Mutations in a minibinder against an Apatococcus Pop8-like protein

The target is the Ribonucleases P/MRP subunit Pop8-like domain-containing protein from Apatococcus.

Target sequence: MNDAEAKELPGRPKGTPRCLSSSQTTLQLAVLFEGRERTLRQQALAKLLQASLKQLYGVIGGAVAFDILSYDEMSASARIQVNSRDELKLKTAAAVVSSHQGTPCLIQVRPTLPLS

Starting binder sequence: EREREREREREARERYRRIMKALSDLIKAIFKAGDDEDEEELQQLLYELLLSLNEEYWRAIERAREQ

All structures and all changes in binding described here are computational predictions, and none has been checked by experiment.

(1) I61->L has a neutral predicted effect relative to the starting design, which remains the reference. Both side chains rest against target E34 from the binder's second helix, so this contact appears to accept either aliphatic shape.

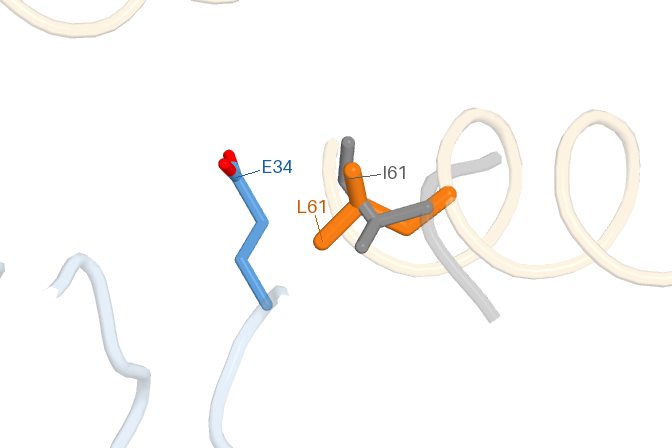
Binder mutation I61->L beside target E34, with the earlier binder laid onto the new pose (old side chain gray, new side chain orange, target residues blue). These views use one predicted model apiece and draw its polar contacts as dashes; the text goes by what most predictions agree on, which may be fewer bonds.

(2) I27->M, F31->Y and Y47->D together are expected to reduce affinity sharply. In the reference, binder I27 and F31 meet target Y57, while binder Y47 covers target L88, K91, T92 and A95. The mutant cannot be placed reliably. A short, charged aspartate would cover that surface poorly, but the three effects cannot be separated.

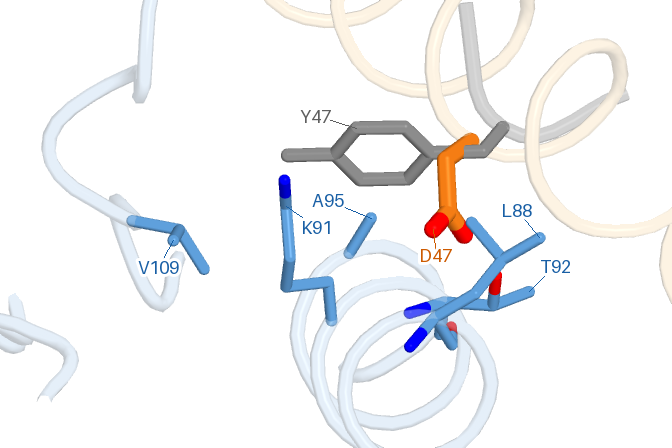
Y47->D near target L88, K91, T92 and A95, with the mutant laid onto the reference pose.

(3) F31->L makes the binder far less likely to bind, by the model. The phenylalanine, on the first helix, lies against target Y57, and with leucine no dependable complex emerges. Contact between the two aromatic rings may help anchor the starting design.

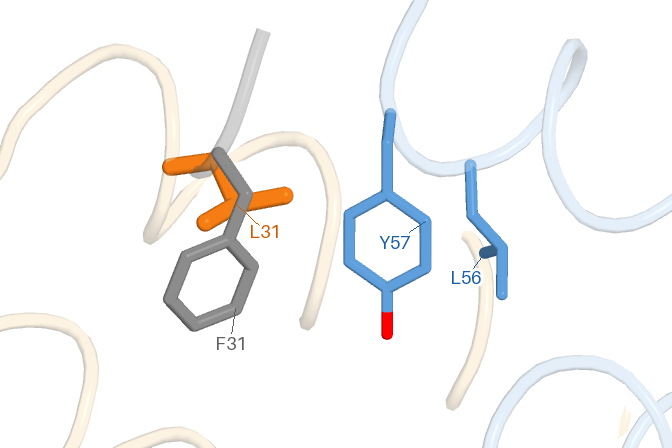
F31->L beside target L56 and Y57.

(4) For D35->K with R65->I, the predicted effect is strongly negative. Binder D35, in a loop, has no lasting target contact, whereas binder R65 lies against target E34. The mutant's position is uncertain. Removing a positive charge beside that glutamate could be responsible, as could reversing the charge in the loop.

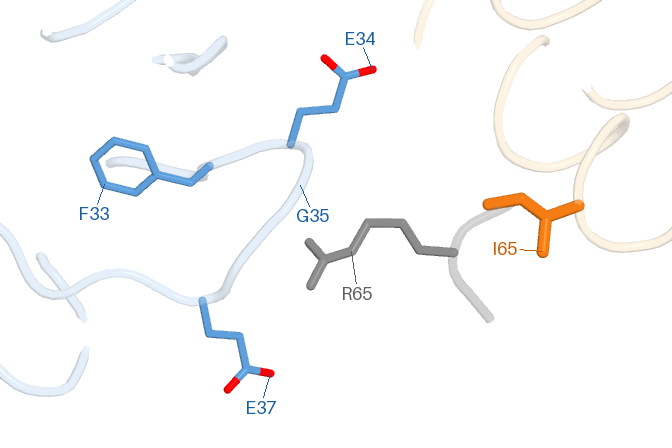
R65->I near target F33, E34, G35 and E37, with the mutant laid onto the reference pose.

(5) K28->R, D35->S and N54->L are expected to reduce affinity greatly. In the reference, binder K28 touches target L56, and binder N54 hydrogen-bonds to the backbone of target A95. Leucine cannot form that bond, which is one possible reason that no convincing complex is found.

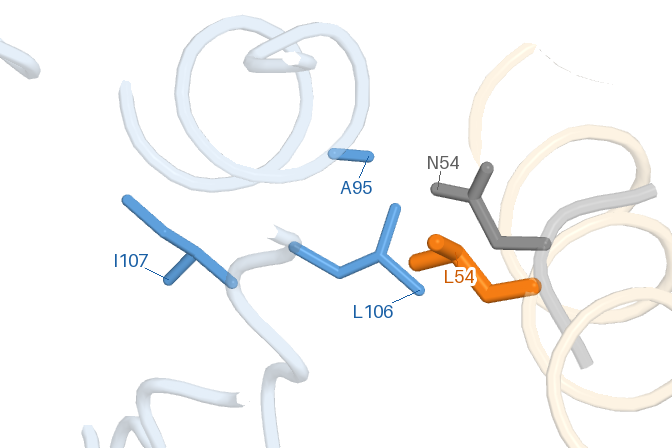
N54->L beside target A95, L106 and I107.

(6) I27->V has a strongly negative predicted effect. The isoleucine fits against target L56 and Y57, while the valine mutant has no well-defined placement. Valine is only one carbon smaller, which suggests that this hydrophobic patch needs the full reach of isoleucine.

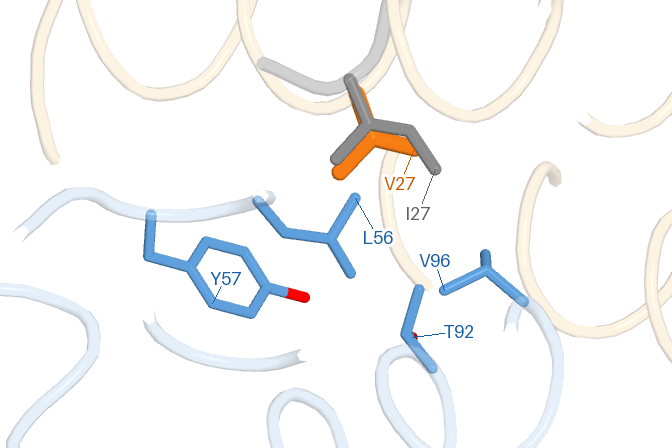
I27->V among target L56, Y57, T92 and V96.

(7) With Q43->W, N54->A and Y57->E, the binder is much less likely to bind, by the model. Binder Q43 originally hydrogen-bonds to target Y57 and the target L88 backbone, and the binder's own Y57 grazes target E34. The mutant does not dock reliably. Tryptophan's bulk, the loss of the asparagine's hydrogen bond and a negative charge near target E34 are all plausible causes.

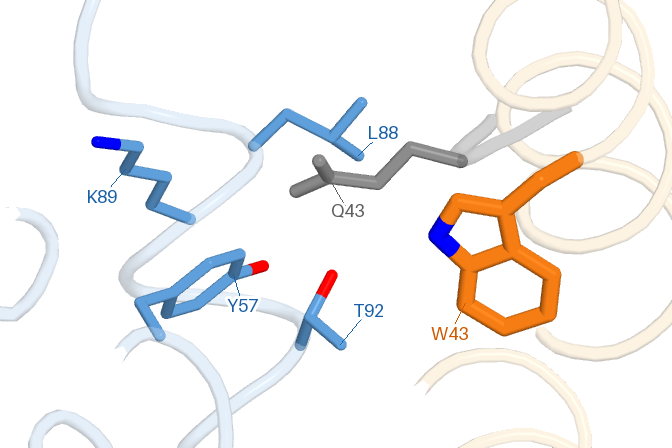
Q43->W beside target Y57, L88, K89 and T92.

(8) The predicted effect of S24->G, Q44->E and L50->F is strongly negative. In the reference, binder S24 skims target L56 and V96, binder Q44 meets target L88, and binder L50 sits on target A95 and V96. No trustworthy arrangement emerges for the mutant. Glycine may weaken the first helix, or phenylalanine may crowd the target surface.

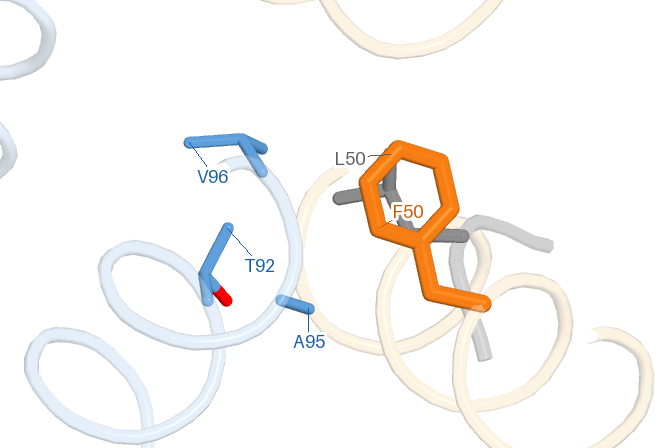
L50->F beside target T92, A95 and V96.

(9) E9->L is expected to enhance affinity, and this mutant becomes the reference. The glutamate has no stable target contact, and the leucine only brushes target E34, so the benefit may come from removing a negative charge near that acidic residue. Binder Y57 also gains a hydrogen bond to target E34, although the same bond appears in mutant 1 without benefit.

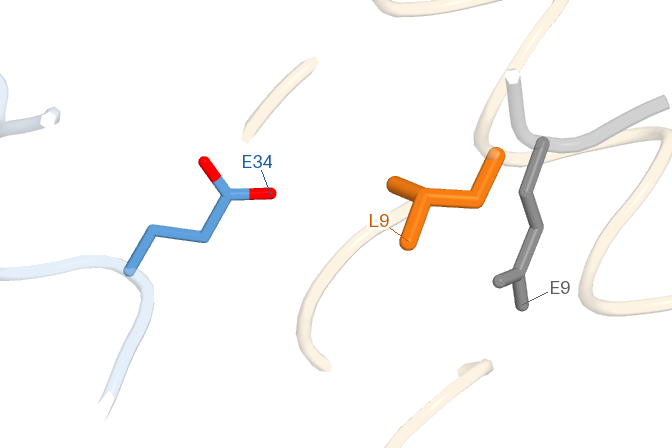
E9->L near target E34.

(10) F31->V with Y47->F is much less likely to bind, by the model. Binder V31 still reaches target Y57, while binder F47 keeps target L88, K91 and T92 but loses A95. Binder N54 also loses its bond to the target A95 backbone. Mutant 3 points toward the missing ring at position 31, but neither mutation is isolated here.

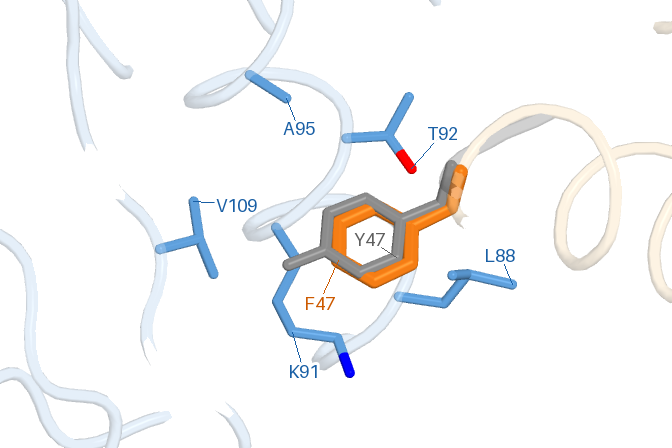
Y47->F among target L88, K91, T92, A95 and V109.

(11) R17->Q, S24->R and W58->R have a positive predicted effect, and all three are carried forward. Binder Q17 hydrogen-bonds to the side chain and backbone of target S98, whereas the old arginine had no steady partner. Binder R24 stretches across target L56 and V96 and bonds to target S98 and the V96 backbone. Binder position 58 keeps target L32 and exchanges target F33 and L106 for Q108. The polar network around target S98 plausibly explains the gain, though no single mutation can be credited.

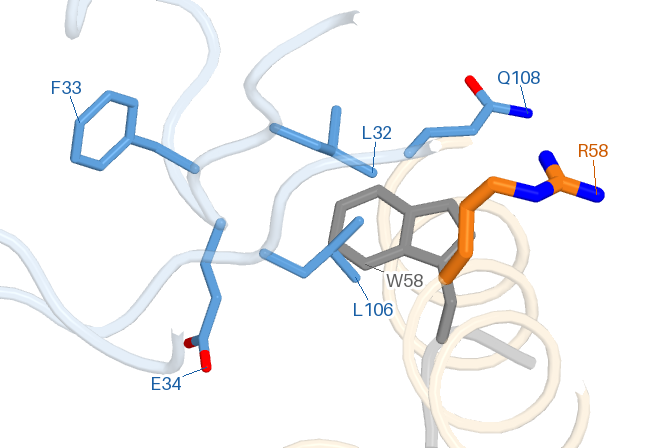
W58->R near target L32, F33, L106 and Q108.

(12) R13->K, Y57->F and R58->F are expected to reduce affinity substantially. Binder K13 preserves the salt bridge to target E34, and binder F58 still meets target L32 and Q108. Binder F57, lacking the hydroxyl, loses both its hydrogen bond and its packing with target E34, and binder Y16 loses its hold on target A95 and L106. A weaker grip on target E34 may contribute.

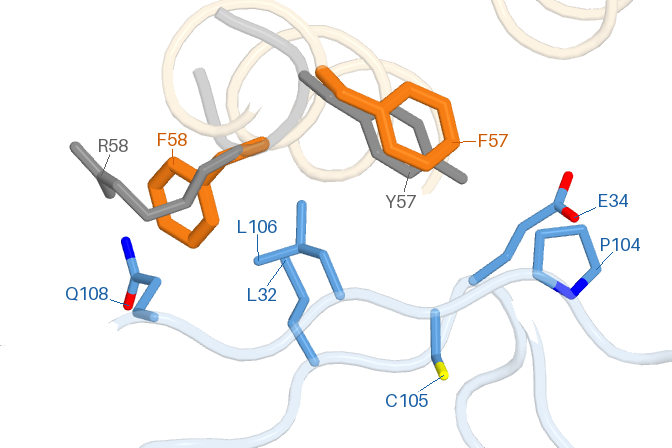
Y57->F and R58->F near target L32, E34, L106 and Q108.

(13) Y47->F alone is expected to leave affinity about unchanged and is not kept. The ring retains target L88, K91 and A95 and adds V109. In this background, the aromatic surface seems sufficient without the hydroxyl.

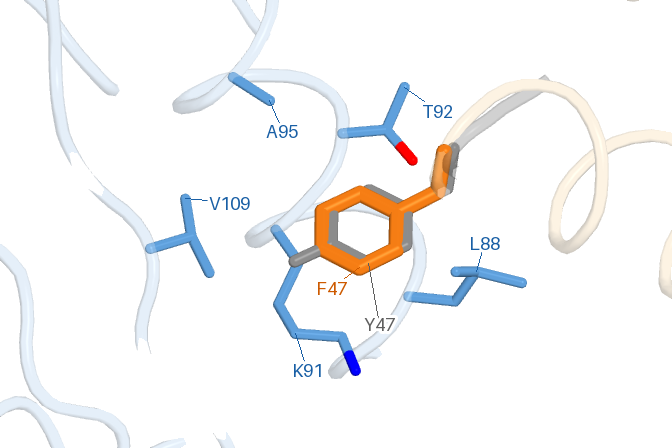
Y47->F beside target L88, K91, A95 and V109.

(14) For N54->Y, the predicted effect is strongly negative. The asparagine, now bonded to the backbone of target I107, gives way to a tyrosine that lies on target A95, L106 and Q108 and bonds to the V109 backbone. Meanwhile, binder M20 loses target V96, and binder Y16 shifts its backbone bond from target A95 to V97. The large ring may disturb the neighbouring fit despite its added contacts.

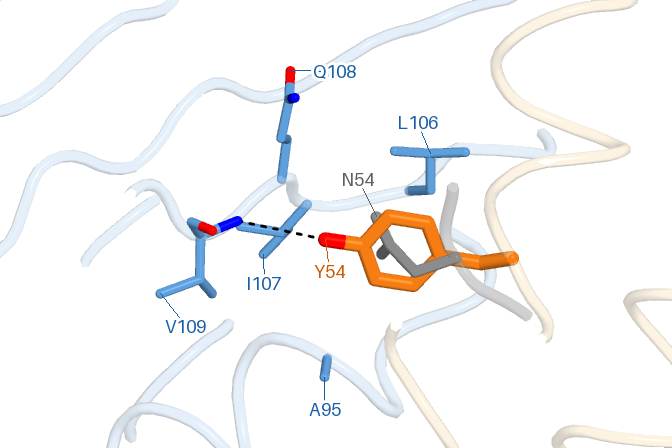
N54->Y among target A95, L106, I107, Q108 and V109.

(15) Q43->L with L50->A is more likely to bind, by the model, and becomes the reference. Binder L43 gives up the hydrogen bond to target Y57 but still packs against target Y57 and L88, adding K89 and T92. Binder A50 largely withdraws from target A95 and V96, while binder I27 gains target Y57 and binder Y47 gains target T92. Broader nonpolar contact and reduced bulk may together let the helices settle more closely.

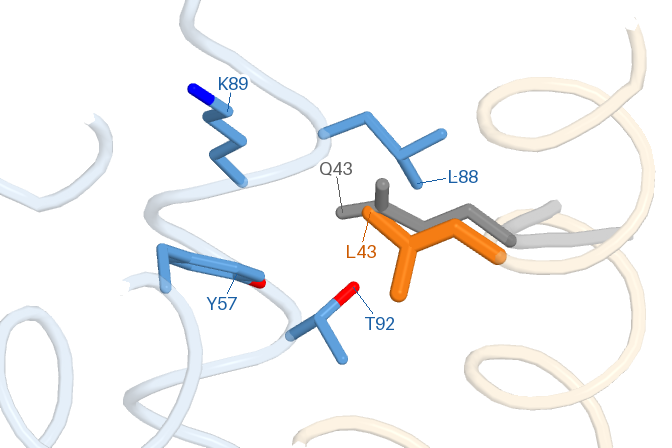
Q43->L beside target Y57, L88, K89 and T92.

(16) M20->Q, R24->F and R58->E have a negative predicted effect. Binder Q20 trades packing on target V96 for a bond to the target A95 backbone, and binder E58 bonds to target Q108. Binder F24 covers target Q55, L56 and V96 but cannot make the arginine's hydrogen bonds, and binder Q17 loses its bond to the target S98 side chain. Erosion of that network may outweigh the new bonds.

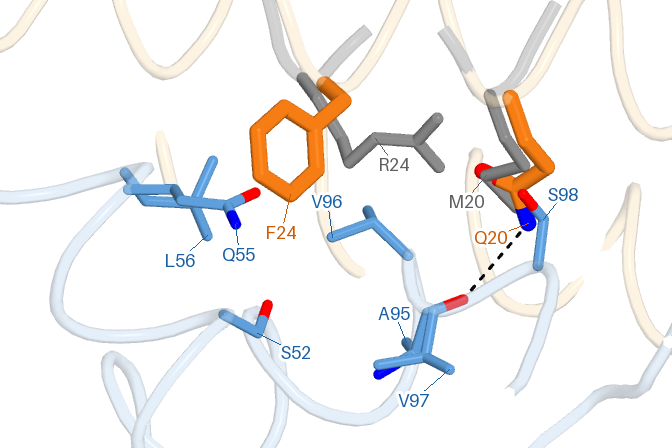
R24->F and M20->Q near target Q55, L56, A95, V96 and S98.

(17) Y47->F, made on the current reference, has a neutral predicted effect and is not adopted. Phenylalanine keeps target L88, K91, T92 and A95 and again reaches V109, consistent with the ring doing most of the work.

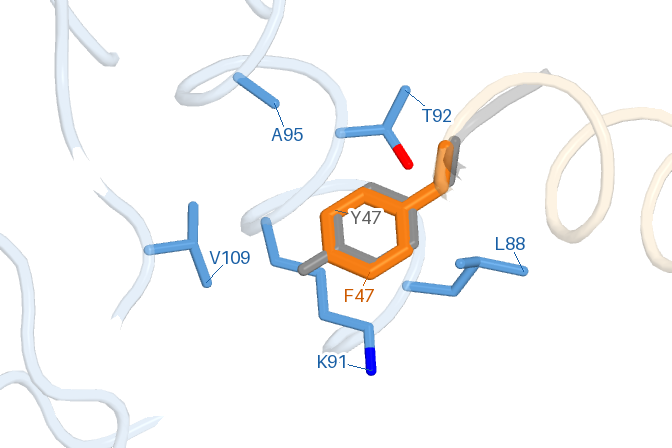
Y47->F against target L88, K91, T92, A95 and V109.

(18) K28->R with F31->V is about as likely to bind as the reference, by the model, so the reference stands. Binder R28 bonds to the backbone of target Q55, which the lysine only grazed. Binder V31 keeps target Y57, although binder I27 and L43 lose it. The contrast with mutants 3 and 10 suggests that the new bond, or the mutations adopted since, can offset the missing ring.

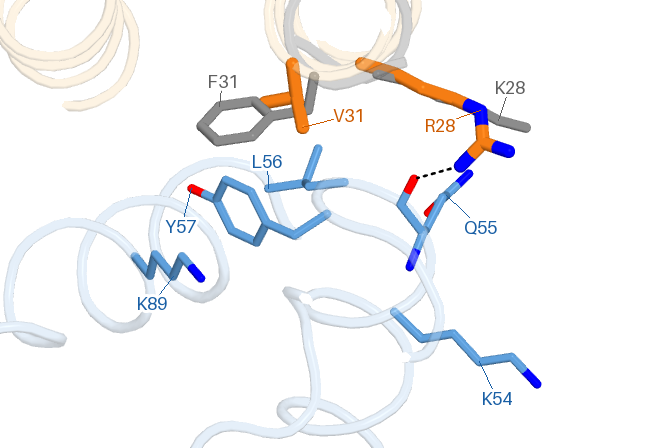
F31->V and K28->R near target Q55, L56 and Y57.

(19) E1->D, Q44->S and Y47->F are expected to leave affinity essentially unchanged and are not retained. Binder position 1 has no persistent target contact in either form, binder S44 keeps only a trace of the glutamine's contact with target L88, and binder F47 again adds target V109. Full packing at position 44 appears dispensable in this combination.

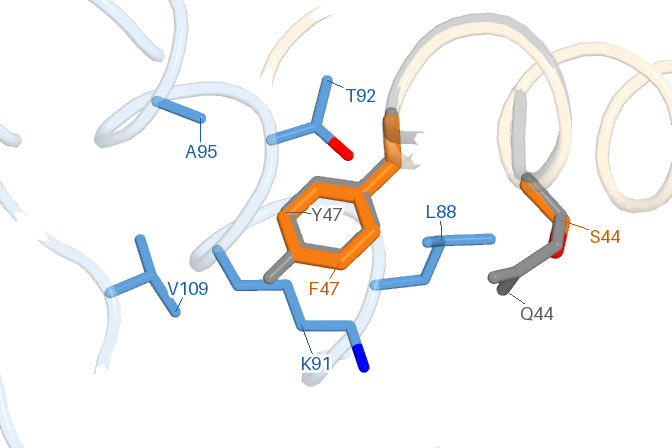
Y47->F and Q44->S near target L88, K91, T92, A95 and V109.

The best design overall is mutant 15, which carries E9->L, R17->Q, S24->R, Q43->L, L50->A and W58->R. By the model, it is far more likely to bind than the starting design, and its interface is predicted with confidence.

Final binder sequence: ERERERERLREARERYQRIMKALRDLIKAIFKAGDDEDEEELLQLLYELALSLNEEYRRAIERAREQ

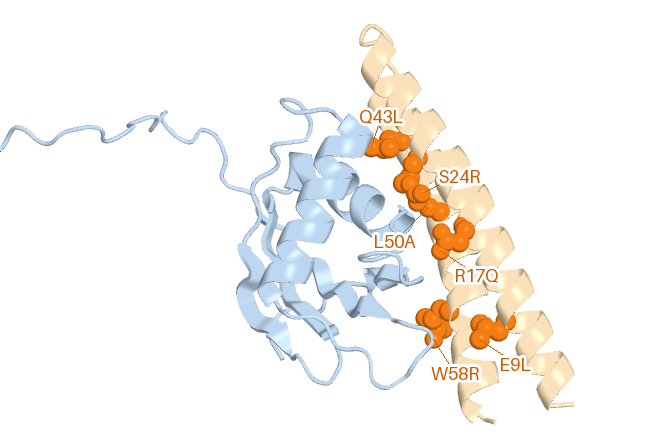
The final complex, with the target pale blue, the binder pale orange and the side chains that differ from the start as orange spheres.

The predictions favor a binder that covers target L56, Y57 and the helix from L88 to V96 with closely fitted nonpolar side chains. On the binder, this means isoleucine at 27, tyrosine or phenylalanine at 47, methionine at 20, and leucine at 43 paired with alanine at 50. Phenylalanine is the safer choice at 31, since valine is tolerated only in a later background alongside binder R28.

Around this patch, the predictions favor polar groups that reach the target's loops and exposed backbone. Binder Q17 and R24 bond to target S98, while binder Y16 and the compact N54 bond to backbone atoms. Target E34 is best served by a positive charge at binder 13, tyrosine at 57 and an uncharged leucine at 9. Binder R58 and R65 extend the interface over target L32, Q108 and the loop from F33 to R36.

The single mutations argue against glutamate at binder 9, a shorter side chain at 27, leucine at 31 and a bulky ring at 54. Less certainly, because the evidence comes from combined mutations, the predictions disfavor aspartate at 47, large aromatics at 43 or 50, and the removal of groups that hydrogen-bond to target E34 or S98.